A minibinder for an S26 peptidase domain

The target was a peptidase S26 domain-containing protein, a relative of the signal peptidases. Its site ran from a strand surface bearing valine and tyrosine side chains to a group of neighbouring loops. The binder was a helical minibinder of 85 residues. All structures and binding effects described here came from computation rather than experiment.

Target sequence: MALALTLIAGSLIALSVHQKVPAVVYNPSASAPLGYYRTLPATPLKWGDWVLVEAPDFARRLADSRGYLPANVPMIKAVAALAGDRICADGNRITINGTVAAVRLRIDHRGRPLPWWTGCRTLTNGEIFVLNRAAPSSFDGRYFGPMSRQSVLARLVHL

Starting binder sequence: DEEEKETLETIQKLLDEARELLEKAEGNEPSDEERKELSKIFYKIPQLLAEQMVKSDLKLSPEFENAHAELEKLYAEFSKFSPDV

This is the structural model for those sequences.
């Protein structure tokens, strides 16, 4: 990223961030509205925004090994919780501020275990929680928990 | 237009490959290796479509409509065997 540029370190950081995010992405998955999205800066974010996210490393490796998605491909998810929100995972239920927001499965379609977290957290300013609530099969925060706000590569607007 | 035609041909070749893998499975789940190949195809085609959309100033030619429809149909079949990502 800022590897060999010894002349202007600050410019390398800005250019590297800009170069990582394509101007448009296409979603073929029914878990979110199909079609093209324009990418926008990842801040500010609000509840319900569509975002392009880099899932946690363990989730990316799992998805790759099981053929869900190559490890280097970011996901399109919706912001479900932000700083100050309380998320809980108890059994099959995911709640946000006491209201059921999603249901999760123990195993995938082939009987292989899906990631599982438990307990409650109140999110800090550097955290985000993503769920595609309308998609019961979505591989999202119901399985891998909250993540860093820095994992958000872009905010997305459907074209 | 020559670059656009080449992109469409590449997308069609990838769609043909995905279709053949899914047809070989005859409605059953593809092998782990075939699933990994399918997941790469289903990432590559969206990347090519998005790049062309930018190059075309957000106005793709009508020839891409069949590619969109086929991709979404094949992806729906593939996704029966995986969580939505």
């Amino acid at each position: 990223m800022a590897l060999a540029l010894t002349l202007i370190a600050g410019s390398l950081i800005a250019l590297s961030v800009h170069q990582k995010v394509p101007a448009v992405v296409y979603n073929p998955s029914a878990s979110a509205p199909l079609g093209y999205y324009r990418t926008l800066p990842a801040t500010p974010l609000k509840w319900g925004d569509w975002v392009l996210v880099e899932a946690p490393d363990f989730a990316r490796r799992l998805a790759d090994s099981r053929g869900y998605l190559p490890a280097n491909v970011p996901m399109i998810k919706a912001v479900a919780a932000l700083a100050g929100d309380r998320i809980c995972a108890d059994g099959n239920r995911i709640t946000i501020n006491g209201t059921v927001a999603a249901v999760r499965l123990r195993i995938d379609h082939r009987g292989r275990p899906l990631p599982w977290w438990t307990g409650c957290r109140t999110l800090t300013n550097g955290e985000i929680f993503v769920l595609n609530r309308a998609a019961p099969s979505s591989f999202d925060g119901r399985y891998f928990g909250p993540m860093s706000r820095q994992s958000v590569l872009a905010r997305l607007v459907h074209l | 237009d020559e670059e656009e035609k080449e992109t469409l041909e590449t997308i069609q070749k990838l769609l043909d490959e995905a279709r053949e893998l899914l047809e070989k499975a005859e409605g059953n789940e593809p092998s782990d290796e075939e699933r990994k190949e399918l997941s790469k195809i289903f990432y590559k085609i969206p990347q090519l479509l998005a790049e062309q959309m930018v190059k075309s100033d957000l106005k793709l030619s009508p020839e891409f409509e069949n590619a969109h429809a086929e991709l979404e149909k094949l992806y729906a079949e593939f996704s029966k065997f995986s969580p939505d990502v």

In the starting model, binder helices 2 and 3 covered target V24, Y26, P28 and Y36. Earlier in helix 2, the binder crossed the target stretch from R66 to V73, and its E29 and D32 formed salt bridges with target R110. The binder's tail, S82 to V85, lay among target Y68, K77, S137 and F139. Each mutant was made from, and compared with, the best design so far, called the reference.

The first mutant combined Y43R, L71M, F81V and V85A, and its predicted affinity was much lower. In helix 3, M71 kept target Y26 but lost P28, and V81 no longer held H109. In the tail, the short A85 gave up target Y68, L69 and F139, while R43 in helix 2 lost V73. The binder shifted, and the salt bridge from its D32 broke. Reduced nonpolar contact was a plausible cause, though no edit could be singled out.

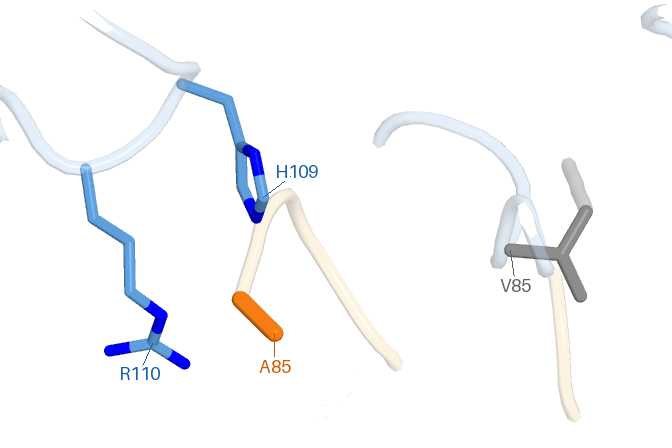
V85A near target H109 and R110, with the old binder laid onto the new pose, the old side chain gray, the new one orange and target residues blue. In every panel, a dashed line is a polar contact in that particular model; the discussion ignores those that don't recur across predictions.

With K36E, F42Y, F81Y and D84N, predicted affinity was about the same. Binder positions 36 and 42 had little or no target contact before or after, and Y81 only grazed target H109. N84 lost the hydrogen bond to target K77 but kept the backbone pairing with S137 and F139, suggesting that the aspartate's charge was dispensable. The reference stayed.

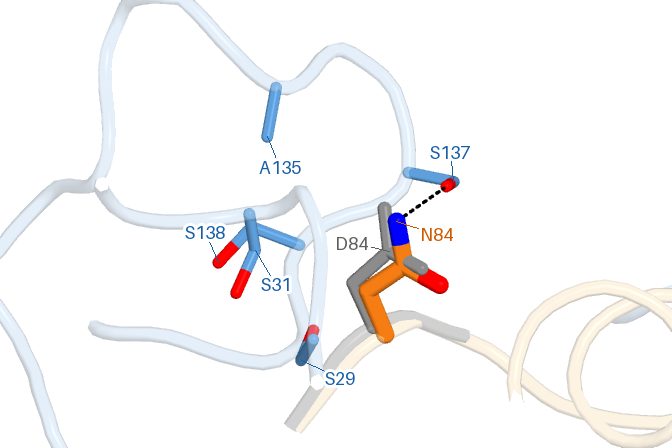
D84N with target S29, S31, A135, S137 and S138.

K40N, L58I, Y75Q and P83R together gave lower predicted affinity. The binder's Y75 ring had rested against target P28 and S29, whereas Q75 touched Y26. In the tail, R83 left target Y68 and F139 to hydrogen-bond with H109. N40 remained peripheral, I58 met target A9, and the whole binder moved. The new contacts apparently did not repay those lost around the ring and the proline.

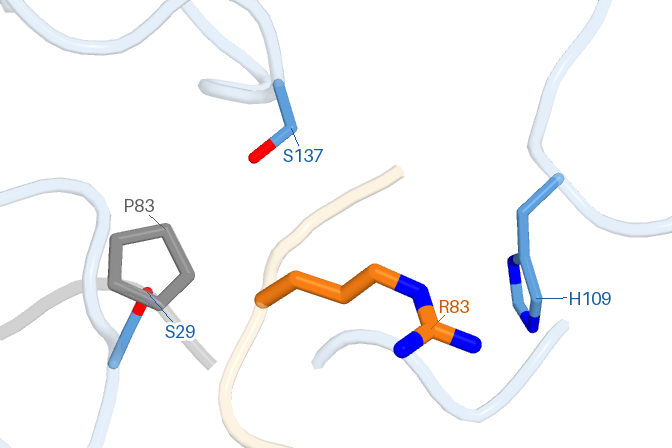
P83R with target S29, H109 and S137, the old binder laid onto the new pose.

Predicted affinity was also lower for Y43F, L71V, E72D and V85M. The shorter V71 and D72 both still reached target Y26, but lost P28 and L34 respectively, and F43 lost P70. M85 added contact with target M75 and a backbone hydrogen bond to K77. Those gains may have been outweighed by the shortened side chains on helix 3.

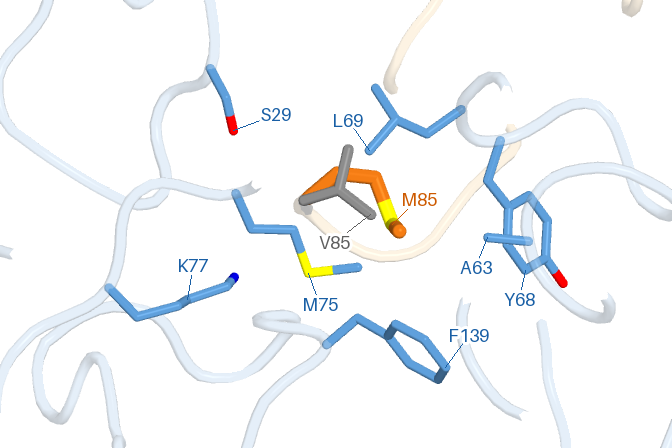
V85M with target A63, Y68, L69, M75, K77 and F139.

The single edit D84F made predicted affinity much lower. The binder's aspartate had paired its backbone with target S137 and F139 and hydrogen-bonded to K77. Phenylalanine lost these bonds and lay against a different group of target residues, including Y68, L105, L114 and Y143. The ring was probably too bulky for the original position, and its new contacts were a poor substitute for backbone pairing.

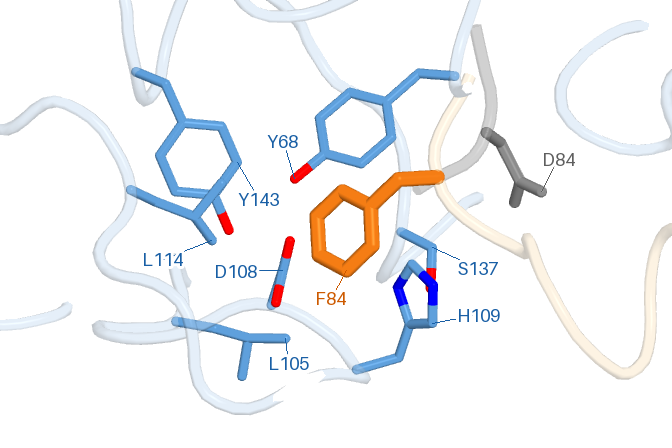
D84F with target Y68, L105, L114, S137 and Y143.

P46W, in helix 2, lowered predicted affinity. Tryptophan touched the same target residues as proline, Y26 and P28, but further along the helix, binder L49 lost target Y26, A50 lost V25 and M53 lost V24. The large ring seemed to prop the helix away from the strand, showing how an edit could keep its own contacts while costing its neighbours theirs.

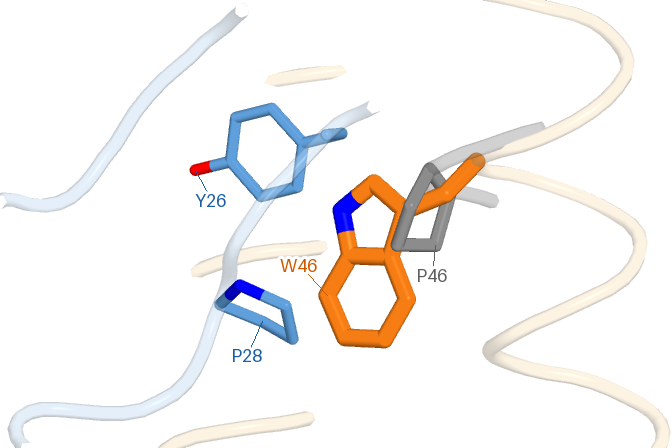
P46W with target Y26 and P28.

For R35H, Y43L, Y75Q and K80H, predicted affinity was much lower. In the reference, binder R35 had hydrogen-bonded to the backbone of target R66, Y43 had covered P70 and V73, and Y75 had covered P28 and S29, while K80 had no stable partner. The mutant could not be placed reliably on the target, so no new contacts were available to explain the result.

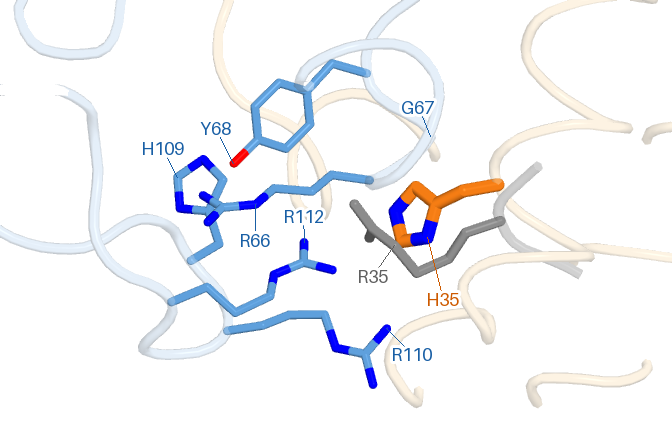
R35H with target R66, G67, Y68, H109, R110 and R112.

On its own, L71D gave much lower predicted affinity. This helix 3 leucine had fitted against the rings of target Y26 and P28, but aspartate hardly reached Y26. Binder L49 and M53 lost contacts too. A short, charged side chain is costly to remove from water and offers little nonpolar surface, which probably made it a poor match for this patch.

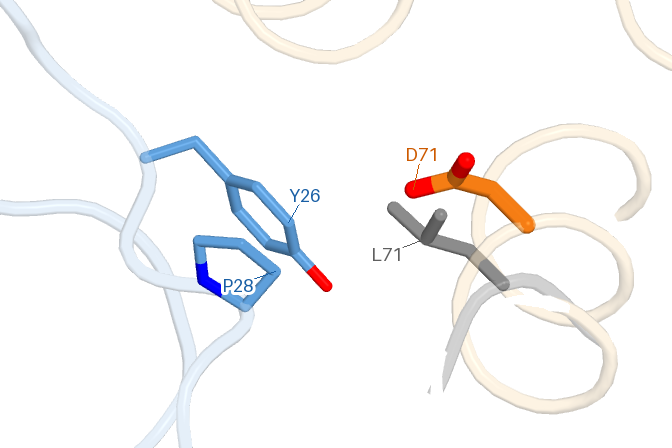
L71D with target Y26 and P28.

S39N raised predicted affinity. The helix 2 serine had simply touched target G67, whereas asparagine hydrogen-bonded to that residue's backbone and reached P70. Binder R35 lost its bond to the backbone of target R66, but the longer amide side chain apparently suited the loop's exposed backbone well enough to compensate. This mutant became the reference.

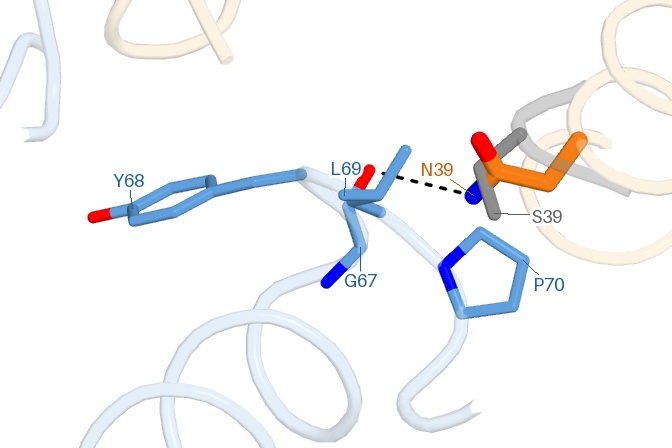
S39N with target G67, Y68, L69 and P70.

Predicted affinity was much lower after S82I. Both serine and isoleucine touched target Y68, but binder P83 lost target F139, V85 lost M75, and R35 lost a hydrogen bond to the backbone of G67. The branched side chain may have disturbed the seating of the tail, although the contacts only partly explained so large a drop.

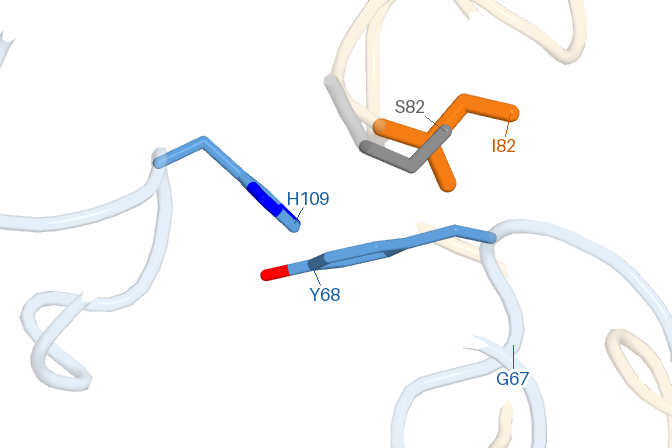
S82I with target G67, Y68 and H109.

The combination of E29I, Y43D, L71R and F81L had much lower predicted affinity. It removed the binder glutamate that paired with target R110 and put charges where side chains had met target V73, Y26 and P28. F81 had been only loosely against target H109 in this reference. No dependable bound structure emerged, so the cause remained uncertain, though a charge at binder position 71 echoed L71D.

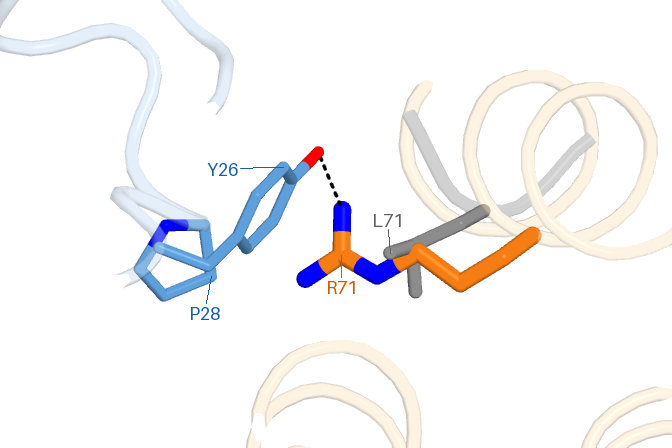
L71R with target Y26 and P28.

E29V, Y43I, L58R and E72Y left predicted affinity essentially unchanged. Binder V29 lost the salt bridge to target R110, and Y72 lost the hydrogen bond to Y26 while keeping L34. Meanwhile I43 covered target P70 and V73, R58 reached L159 but sat near the like-charged R38, and binder D32 paired with target R112. Either the lost bonds mattered little or the gains balanced them. The reference was retained.

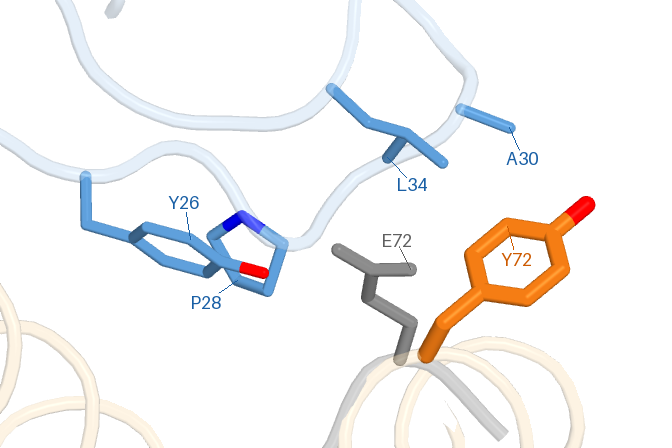
E72Y with target Y26, P28, A30 and L34.

With N39Q, Y43N, M53F and H68E, predicted affinity was higher. The longer Q39 hydrogen-bonded to the backbone of target Y68 instead of G67 and still touched P70, while N43 largely withdrew from V73. F53 kept methionine's contacts with target V24 and Y36 and extended to L159. In helix 3, binder E68 preserved histidine's contacts with target Y26 and Y36, including the hydrogen bond to Y36. The new backbone bond and the broader nonpolar cover were both plausible contributors, but neither was tested alone. All four edits were carried into the new reference.

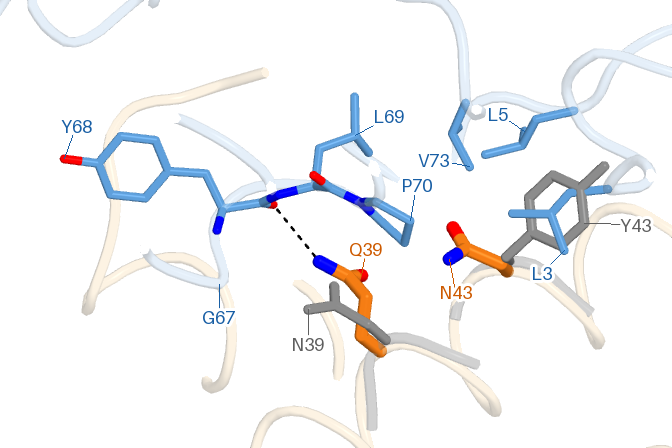
N39Q and Y43N with target G67, Y68, L69, P70 and V73.

D84A made no appreciable difference to predicted affinity, and was not kept. Alanine lost the packing against target S31 and S137, yet preserved the backbone hydrogen bonds to K77, S137 and F139. Set beside D84N and D84F, this suggested that the position mainly needed a side chain small enough to leave its backbone in place.

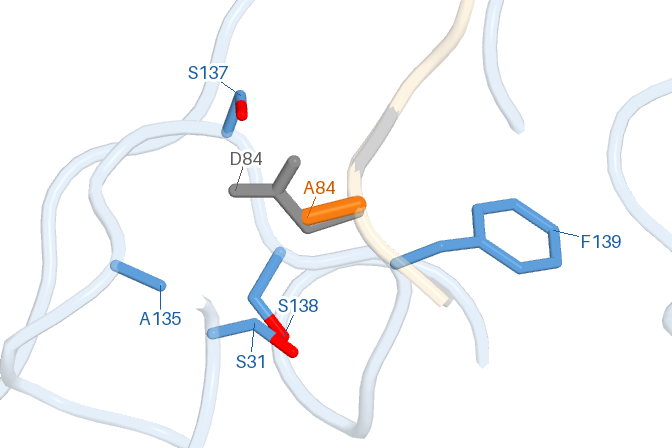
D84A with target S31, A135, S137, S138 and F139.

Q39L, A50M, F81H and V85W produced much lower predicted affinity. L39 lay along the target loop from G67 to P70 but could not supply glutamine's hydrogen bond. M50 traded target V24 for Y26, H81 kept a backbone bond to H109, and W85 added A63. Nearby, binder P46 lost target P28 and P83 lost F139. Both crowding and the missing hydrogen bond could have contributed.

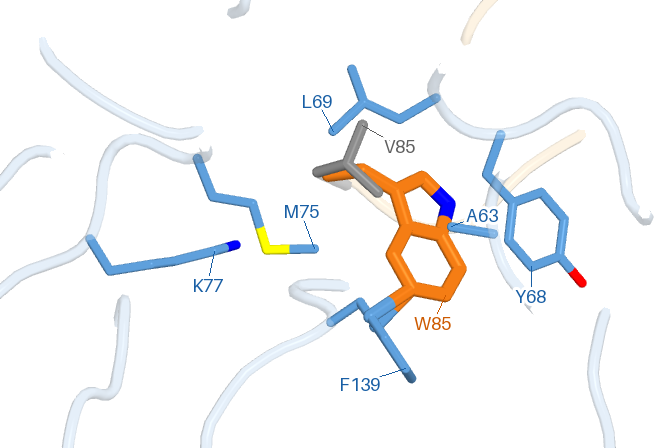
V85W with target A63, Y68, L69, M75, K77 and F139.

After the charge reversal E72R, predicted affinity was about level, and the reference stood. Like glutamate, arginine hydrogen-bonded to target Y26 and touched L34, although it lost P28 and binder F53 lost target L159. The sign of the charge therefore seemed unimportant at this helix 3 position.

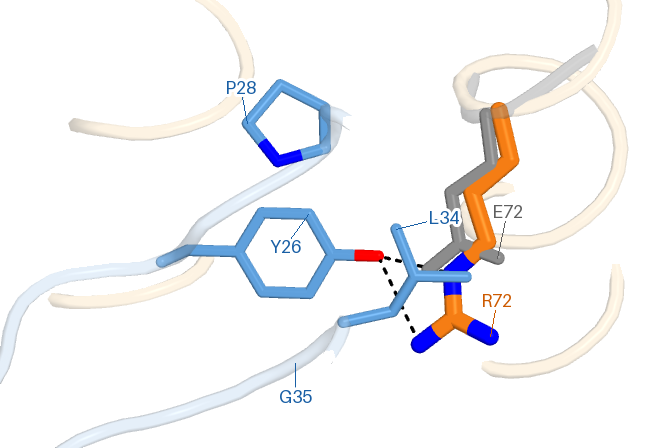
E72R with target Y26, P28, L34 and G35.

Predicted affinity fell sharply with Q39F, Q47M, L49Y and D84S. F39 touched target G67, Y68 and P70 but lacked the hydrogen bond to the Y68 backbone. M47, like the glutamine before it, had no lasting contact, and Y49 kept leucine's partners, target Y26 and Y36. S84 retained the pairing with target S137 and F139 and bonded to S138, but lost K77. The nonpolar residue at binder position 39 recalled Q39L, though the other edits could have shared the blame.

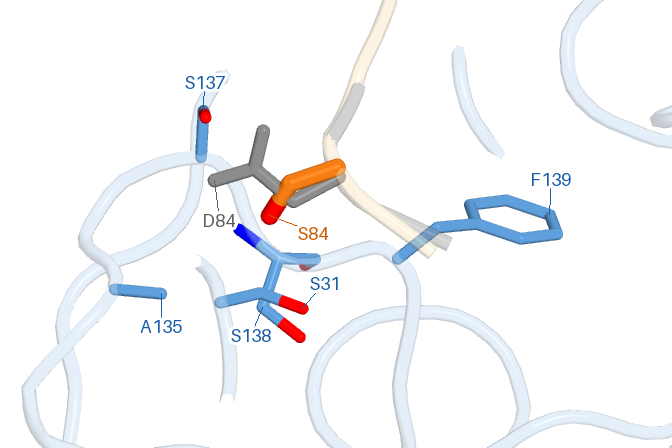
D84S with target S31, A135, S137, S138 and F139.

The best design overall was the reference carrying S39Q, Y43N, M53F and H68E relative to the start. It had higher predicted affinity than the starting binder and a confidently modelled interface.

Final binder sequence: DEEEKETLETIQKLLDEARELLEKAEGNEPSDEERKELQKIFNKIPQLLAEQFVKSDLKLSPEFENAEAELEKLYAEFSKFSPDV

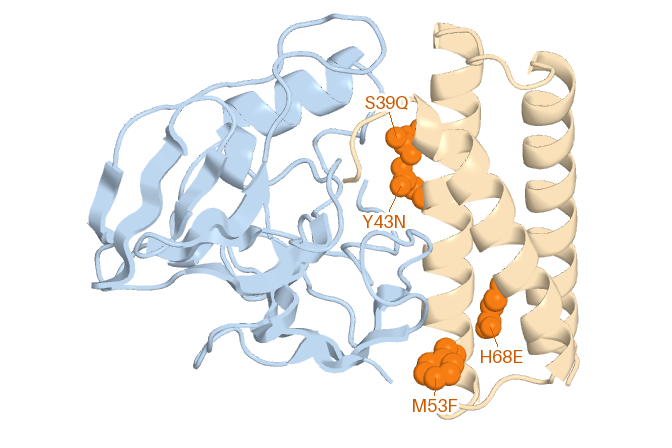
The whole final complex, with the target pale blue, the binder pale orange and side chains that differ from the start as orange spheres.

The predictions favored a closely fitted nonpolar face over target V24, Y26, P28 and Y36, supplied by binder P46, L49, A50, F53, V54, L71 and Y75. Single edits argued against a bulky ring at binder position 46 and an acid at 71, while the case for F53 and Y75 rested on combined edits. At binder position 39, the predictions favored an amide, asparagine or glutamine, able to hydrogen-bond to the target backbone at G67 or Y68. Nonpolar residues there appeared only in mutants with much lower predicted affinity.

In the tail, the models favored keeping S82, P83 and V85 against target Y68, with a compact residue at binder position 84 whose backbone could pair with target S137 and F139. Isoleucine at 82 and phenylalanine at 84 were strongly disfavored. Binder positions 43 and 72 allowed more varied chemistry, and simply touching more target residues did not reliably raise predicted affinity.